Q: What is the target, and where does the binder sit on it? These are the sequences.

Target: MNFMQISYKQGDIIFVPYPYTDLTQTKKRPVIIISKNQINKENYIVAKITSVIRNDEFSFVLHEKDLDTKLNKPSEVRTNEIFTIHKTLVIKKFARLTKSVLKELTTKIQDNISTE

Starting nanobody: QVQLVEYGGGSVQAGGYLRLSCVASGSISSFFFMGWYRQAPGKERELVASIYGPSYTIYADSVKGRFTISRDNAKNTVYLQMNSLKPEDTAVYYCAAATPDNLSKPYWGQGTQVTVSS

Computed backbone of the complex, before any changes:
């Protein structure tokens, strides 16, 4: 199959379908691409974004200055909620993190999974 | 092994209609995602319409109000009703599907040609 498709980049915030465990909530959800561009061939590694602010050890709170567009609601990245999704299932791009904030975020995620 | 086969492609005049179907066969229980994509020569493949879970649908802006996606889970089939067809809808149409436990590896059909003449 020969496809020409838009490629999203590390730091892009995209909407994706998200199957909740009970599957009754099959709405779209914002996620951020955390995987490097050179490994983003067919799939993206993404972290969940939520408007439920917990301010716990997994919270990475997003501010308007961290993005290239305005947020509708206060939001945080859940640095412990990571999954993969195929590029064709991406619904659309919503926003992009600044380079400095992306570095901060990926460092936090790396710290969560480094060896003890 | 899972196979997706598209049916219903062909040639119609502008303003006409077609109904595509995509039938999944093989050892598969259910899909979370089913969708239609299209690719015209020299252009990028684009999403046309998709359906997630039982009823959450997404449409490309260029087809909203003209195309309708639906699914029959008992038959593992997804449909695309295409009304008010325009020459710019001319493309190869591809079916795609993914299971809830593996959104990283969707299945694809071979494609079916749709040609809309003015």
């Amino acid at each position: 199959m020969n496809f020409m498709q838009i490629s999203y980049k590390q730091g892009d915030i995209i909407f994706v379908p998200y199957p909740y465990t009970d599957l009754t909530q099959t709405k779209k959800r914002p996620v951020i691409i955390i995987s490097k561009n050179q490994i983003n061939k067919e799939n993206y590694i993404v972290a969940k974004i939520t408007s439920v602010i917990r301010n716990d050890e997994f919270s990475f709170v997003l501010h308007e200055k961290d993005l290239d567009t305005k947020l509708n609601k206060p939001s945080e990245v859940r640095t412990n909620e990571i999954f993969t999704i195929h590029k064709t299932l991406v619904i659309k791009k919503f926003a992009r993190l600044t380079k400095s904030v992306l570095k901060e975020l990926t460092t936090k995620i790396q710290d969560n999974i480094s060896t003890e | 092994q899972v196979q997706l086969v598209e049916y219903g492609g062909g040639s119609v005049q502008a303003g006409g209609y077609l109904r595509l179907s995509c039938v999944a066969s093989g050892s598969i229980s259910s899909f979370f995602f089913m969708g239609w994509y299209r690719q015209a020569p020299g252009k990028e493949r684009e999403l046309v319409a998709s359906i997630y879970g039982p009823s959450y649908t997404i449409y490309a802006d260029s087809v909203k109000g003209r195309f309708t996606i639906s699914r029959d889970n008992a038959k593992n089939t997804v449909y695309l009703q295409m009304n008010s067809l325009k020459p710019e809808d001319t493309a190869v149409y591809y079916c795609a599907a993914a299971t809830p436990d593996n959104l990283s590896k969707p299945y694809w059909g071979q494609g079916t040609q749709v040609t809309v003449s003015s």

A: The target is a MazF family transcriptional regulator. Its site includes strand residues P17 to P19, T26, K28, N43, T84 to H86 and I91, helical T88 and L89, and the N-terminal loop. Numbering is sequential along each chain, with no antibody scheme. Every structure here is predicted, and every binding outcome comes from scoring those models rather than from measurement.

Q: What happens with F32K, Y52H and P106V in the nanobody?

A: Computed binding stays about level, so the starting design is kept. There, F32 touches target P17, Y18, P19 and T26, Y52 meets target P17, and P106 rests on target H86. The variant cannot be placed reliably, so contacts do not explain the tie.

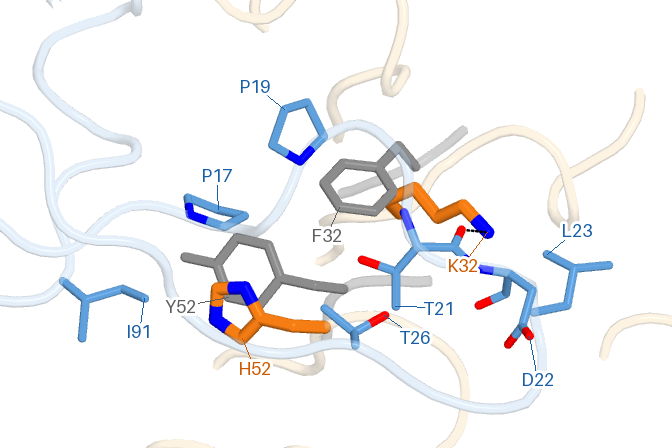
F32K and Y52H near target P17, P19 and T26, with old side chains gray, new ones orange and target residues blue. Dashes in these pictures mark polar contacts in a single prediction; the text counts only contacts that most of the models share.

Q: And P54A, in CDR2?

A: The predicted effect is neutral, and the mutation is not kept. Proline only grazes target T26 and alanine makes no lasting contact, so little seems to be at stake.

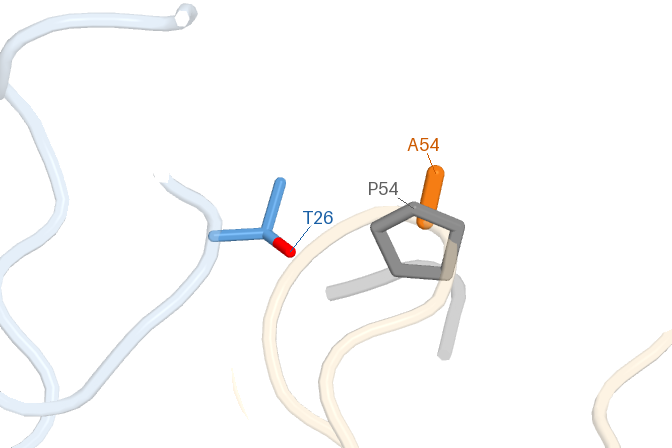
P54A beside target T26.

Q: What about Y52V, in the same loop?

A: This is expected to help, and the variant becomes the best design so far. Valine keeps tyrosine's contact with target P17, and binder F33 now reaches that proline too. A wholly nonpolar side chain may suit the proline ring better than one carrying a hydroxyl.

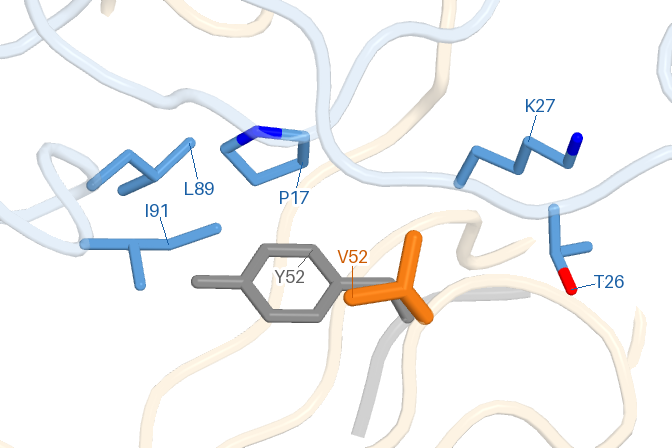
Y52V with target P17, T26, L89 and I91.

Q: With V52 in place, how does P106H in CDR3 fare?

A: It is far inferior by the score and is dropped. Proline lies against target H86 and L89, while the histidine variant has no dependable modelled position. A larger, polar ring may fit poorly there.

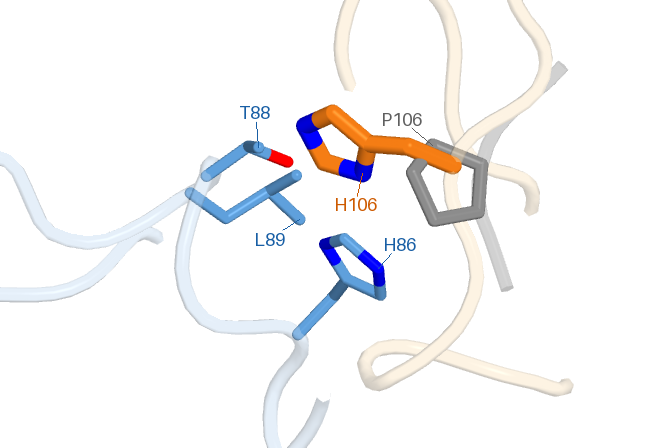
P106H laid onto the earlier design's pose, near target H86, T88 and L89.

Q: And P106L?

A: Computed binding goes up sharply, making Y52V plus P106L the best design so far. Leucine keeps the contact with target H86 but not L89. Binder S104 gains a hydrogen bond to target T84 and packing against I85. Binder Y37 trades its hydrogen bond to the backbone of target T88 for one to the side chain, while binder F33 leaves target P17 and binder W108 leaves target T88. Replacing rigid proline with leucine may let CDR3 settle better along the target strand.

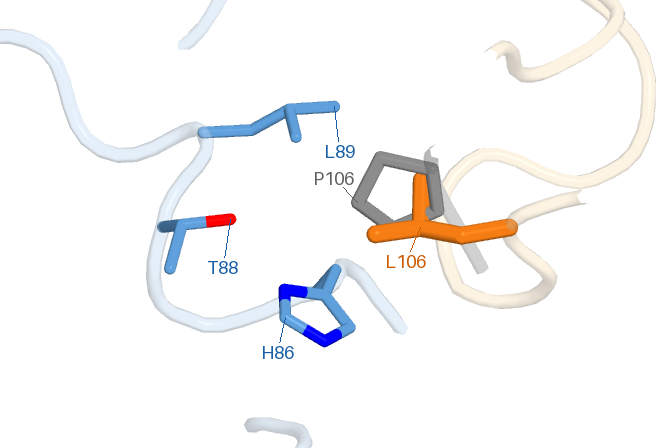
P106L beside target H86, T88 and L89.

Q: What do F33Y, L103V and L106A do together?

A: They are expected to hurt badly, and none is kept. Beforehand, F33 touches target L89, L106 touches target H86, and L103 sits against target I85 and L89 while pairing its backbone with that of H86. The variant has no trustworthy pose. Shortening the leucines could remove useful packing, but the added hydroxyl could also be responsible.

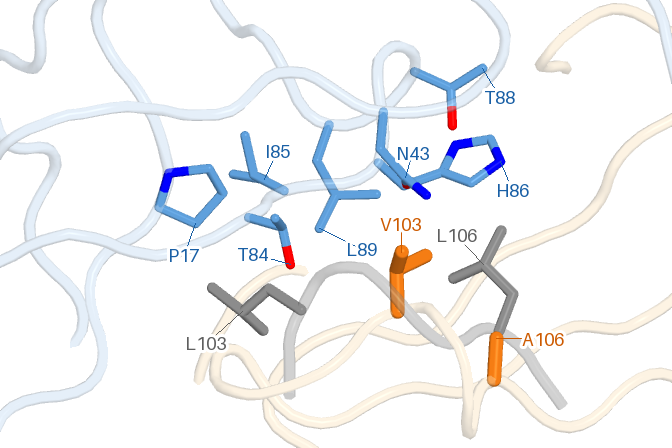
L103V and L106A laid onto the earlier design's pose, near target I85, H86 and L89.

Q: How about P100T, also in CDR3?

A: The variant is predicted to bind much more weakly, so proline stays. It contacts target P19 and L23, whereas threonine reaches only P19. Binder Y56 also loses target T26, and binder S104 loses target I85. A polar, beta-branched residue may suit this nonpolar patch poorly and shift the loops.

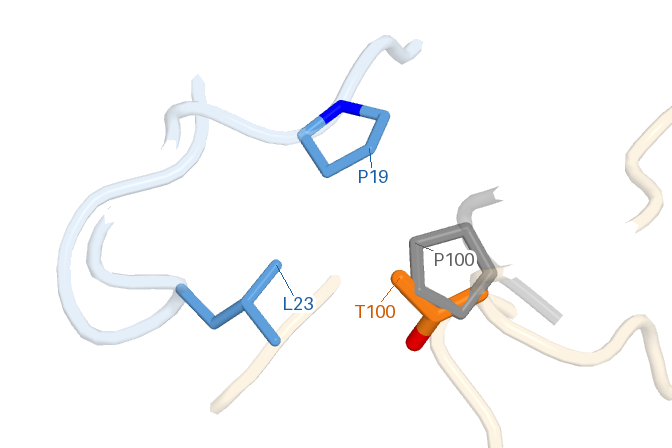
P100T with target P19 and L23.

Q: What comes of F32V, P54L and L106I?

A: The predicted effect is negative, and the variant is set aside. F32 spans target P17, Y18, P19 and T26, but valine retains only T26. Position 54 touches target T24 either way, and isoleucine at 106 adds target T88 and L89 to H86. Other contacts appear, including a hydrogen bond from binder Y56 to target K28, but binder Y37 loses its bond to target T88, and binder V52 and Y56 stop packing against target T26. Losing the broad aromatic ring is a plausible cause, though it is not isolated.

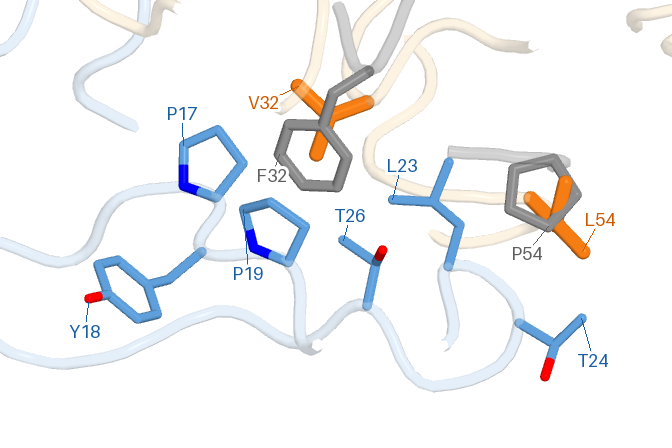
F32V and P54L near target P17, Y18, P19, T24 and T26.

Q: And Y56G, S104V and L106M?

A: Computed binding goes down steeply, so the best design so far is unchanged. In that design, Y56 leans on target T26, L106 leans on target H86, and S104 fits against target N43, T84 and I85, hydrogen-bonding to T84. The new arrangement is too uncertain to read. Glycine removes a ring, and valine replaces a small polar group with branched bulk, but no single mutation can be blamed.

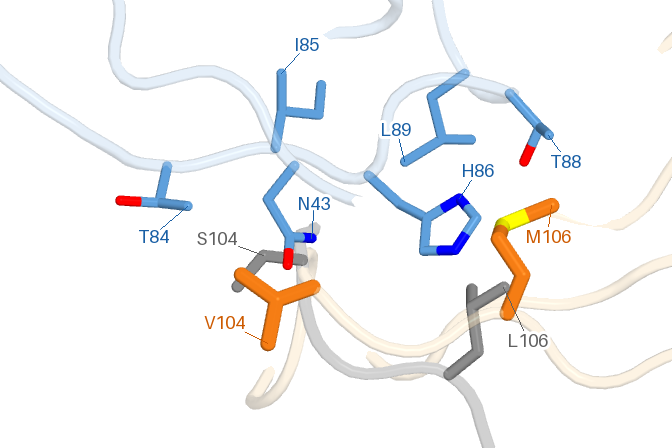
S104V and L106M with target N43, T84, I85 and H86.

Q: What about I58L, L103E and S104M?

A: This variant is far inferior by the score and is discarded. Framework residue I58 originally touches target I91, while L103 and S104 line the target strand from T84 to H86. No reliable pose emerges after the mutations. Placing a charge beside target I85 and L89 could be costly, as could crowding position 104.

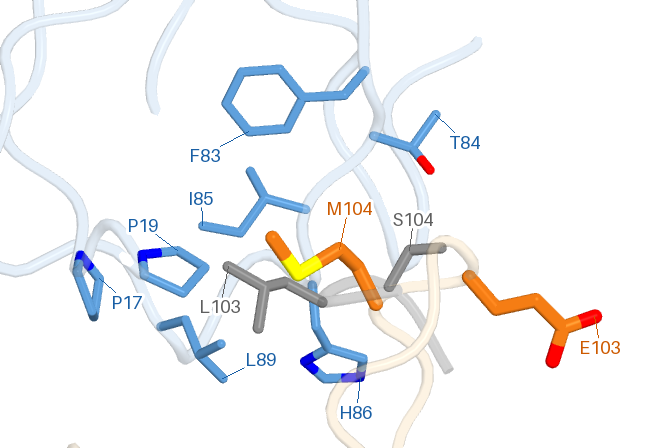
S104M and L103E laid onto the earlier design's pose, near target T84, I85, H86 and L89.

Q: What does L103H do alone?

A: Its predicted effect is strongly negative, and leucine remains. The model cannot place this variant with confidence, so the fate of the backbone bond to target H86 is unknown. The result suggests that the surface around target I85 and L89 prefers leucine's hydrocarbon to a polar ring.

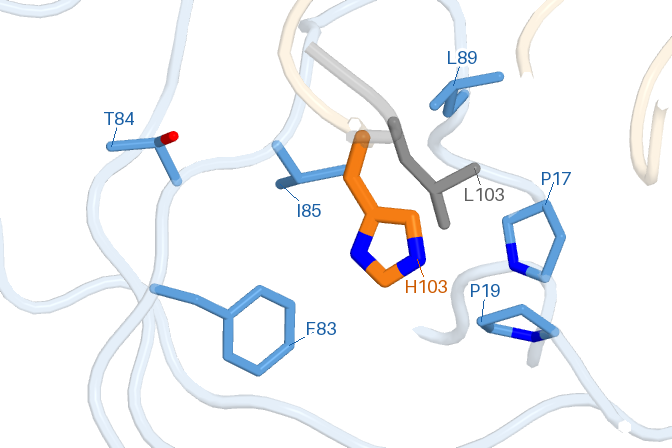
L103H among target P17, P19, I85 and L89.

Q: And next door, N102Q?

A: Computed binding hardly moves, and asparagine is retained. It just brushes target T84, and the longer glutamine finds no consistent partner, which fits a peripheral role in this design.

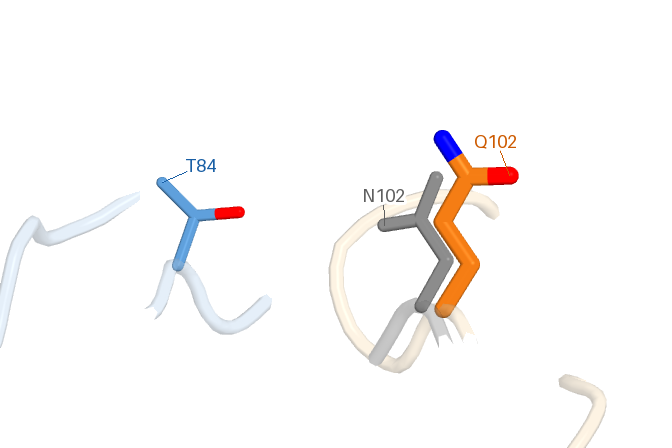
N102Q beside target T84.

Q: How do V52F, Y56F and S104G fare?

A: The variant is predicted to bind much more tightly and becomes the best design so far. F52 keeps target P17 and the backbone hydrogen bond to target T26, while its other packing shifts from T26 to L89. F56 covers target P17, T26, K28 and I91, where tyrosine met only T26. G104 replaces serine's contacts with hydrogen bonds from its own backbone to target N43 and the backbone of target T84. Binder N102 also gains a hydrogen bond to target T84, though binder L103 loses target L89.

Glycine may let CDR3 draw closer to the strand while the phenyl rings cover nonpolar surface. The mutations arrive together, so the credit cannot be divided.

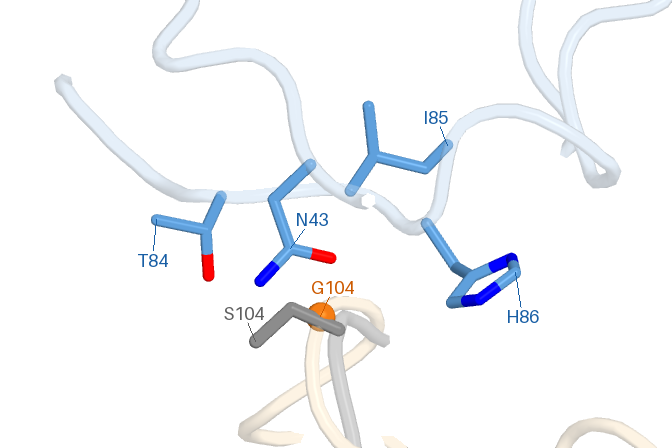
S104G with target N43, T84, I85 and H86.

Q: On that background, what does P100M do?

A: It is about equal by the score and is not carried forward. Proline now touches only target P19, and methionine adds target Y18 for no clear benefit. Set beside P100T, this suggests that the position can accept another nonpolar side chain.

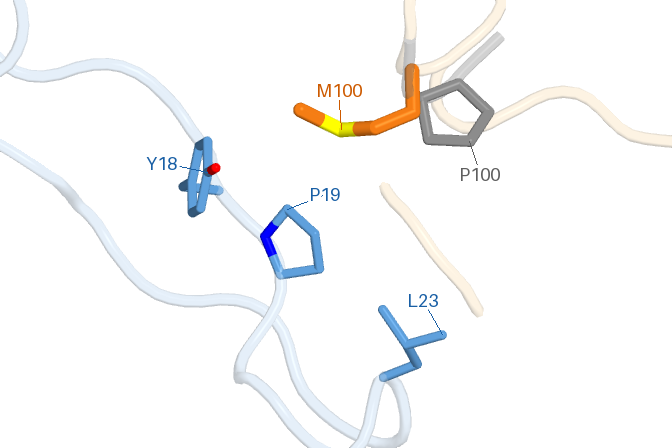
P100M near target Y18, P19 and L23.

Q: What about G104T?

A: That is expected to hurt greatly, so glycine stays. Its backbone bonds to target N43 and T84 cannot be checked in the variant, whose placement is uncertain. Threonine's branched side chain probably obstructs the close approach or restricts the backbone shape those bonds need.

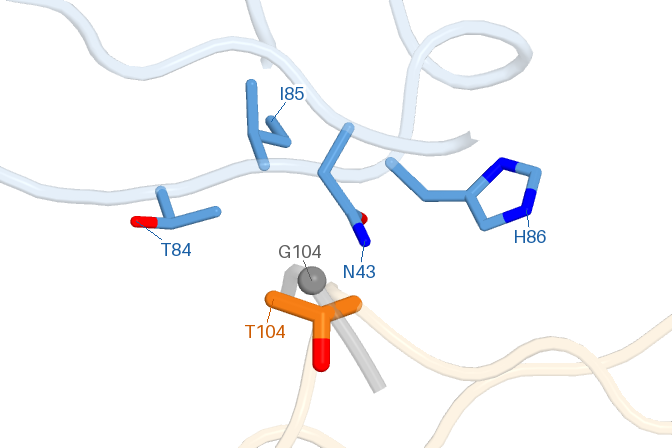
G104T beside target N43, T84, I85 and H86.

Q: And F32M, F52V and G104T together?

A: Computed binding goes down a long way, and the variant is rejected. T104 touches target T84 but lacks glycine's backbone bonds. M32 keeps target P17 and P19 while losing Y18 and T26. V52 contacts target P17, L89 and I91 without the bond to T26. Some contacts form elsewhere, such as binder L103 with target L89, but binder R45 loses its backbone pairing with target N2. G104T is already very damaging alone, so the cost of the other mutations is unclear.

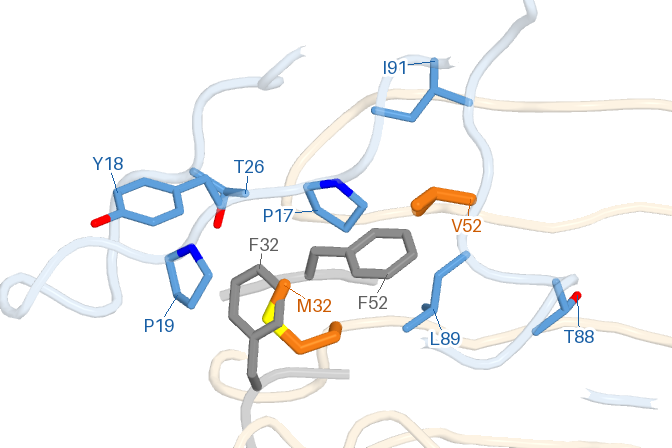
F32M and F52V near target P17, Y18, P19, T26 and L89.

Q: Which design is best overall?

A: The one carrying Y52F, Y56F, S104G and P106L relative to the start. It is predicted to bind far more tightly than the starting nanobody, and its interface is modelled with confidence.

Final nanobody: QVQLVEYGGGSVQAGGYLRLSCVASGSISSFFFMGWYRQAPGKERELVASIFGPSFTIYADSVKGRFTISRDNAKNTVYLQMNSLKPEDTAVYYCAAATPDNLGKLYWGQGTQVTVSS

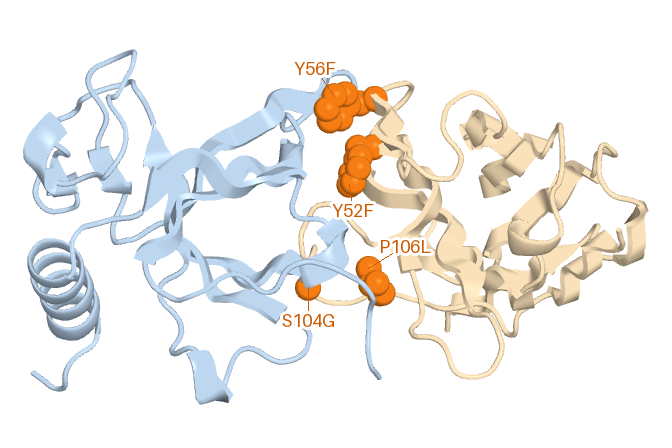
The whole final complex, with the target pale blue, the binder pale orange and side chains that differ from the start as orange spheres.

Q: So what does this target want from a binder?

A: The predictions favor a CDR3 that pairs its backbone with the target strand from T84 to H86, using leucine at 103, glycine at 104 and leucine at 106. They also favor phenylalanines at binder 32, 52 and 56 over the surface around target P17 and T26, although that evidence comes from combined mutations. Proline or methionine suits binder 100, beside target P19. In the framework, Y37 hydrogen-bonds to target T88, and E44, R45 and W108 hold the target's N-terminal loop, but no variant tests these positions.

Binder 54 and 102 tolerate the modest changes tried alone. The predictions argue against histidine at 103 or 106, threonine at 100 or 104, and, less certainly, any other bulk at 104, a charge at 103 or loss of the ring at 32.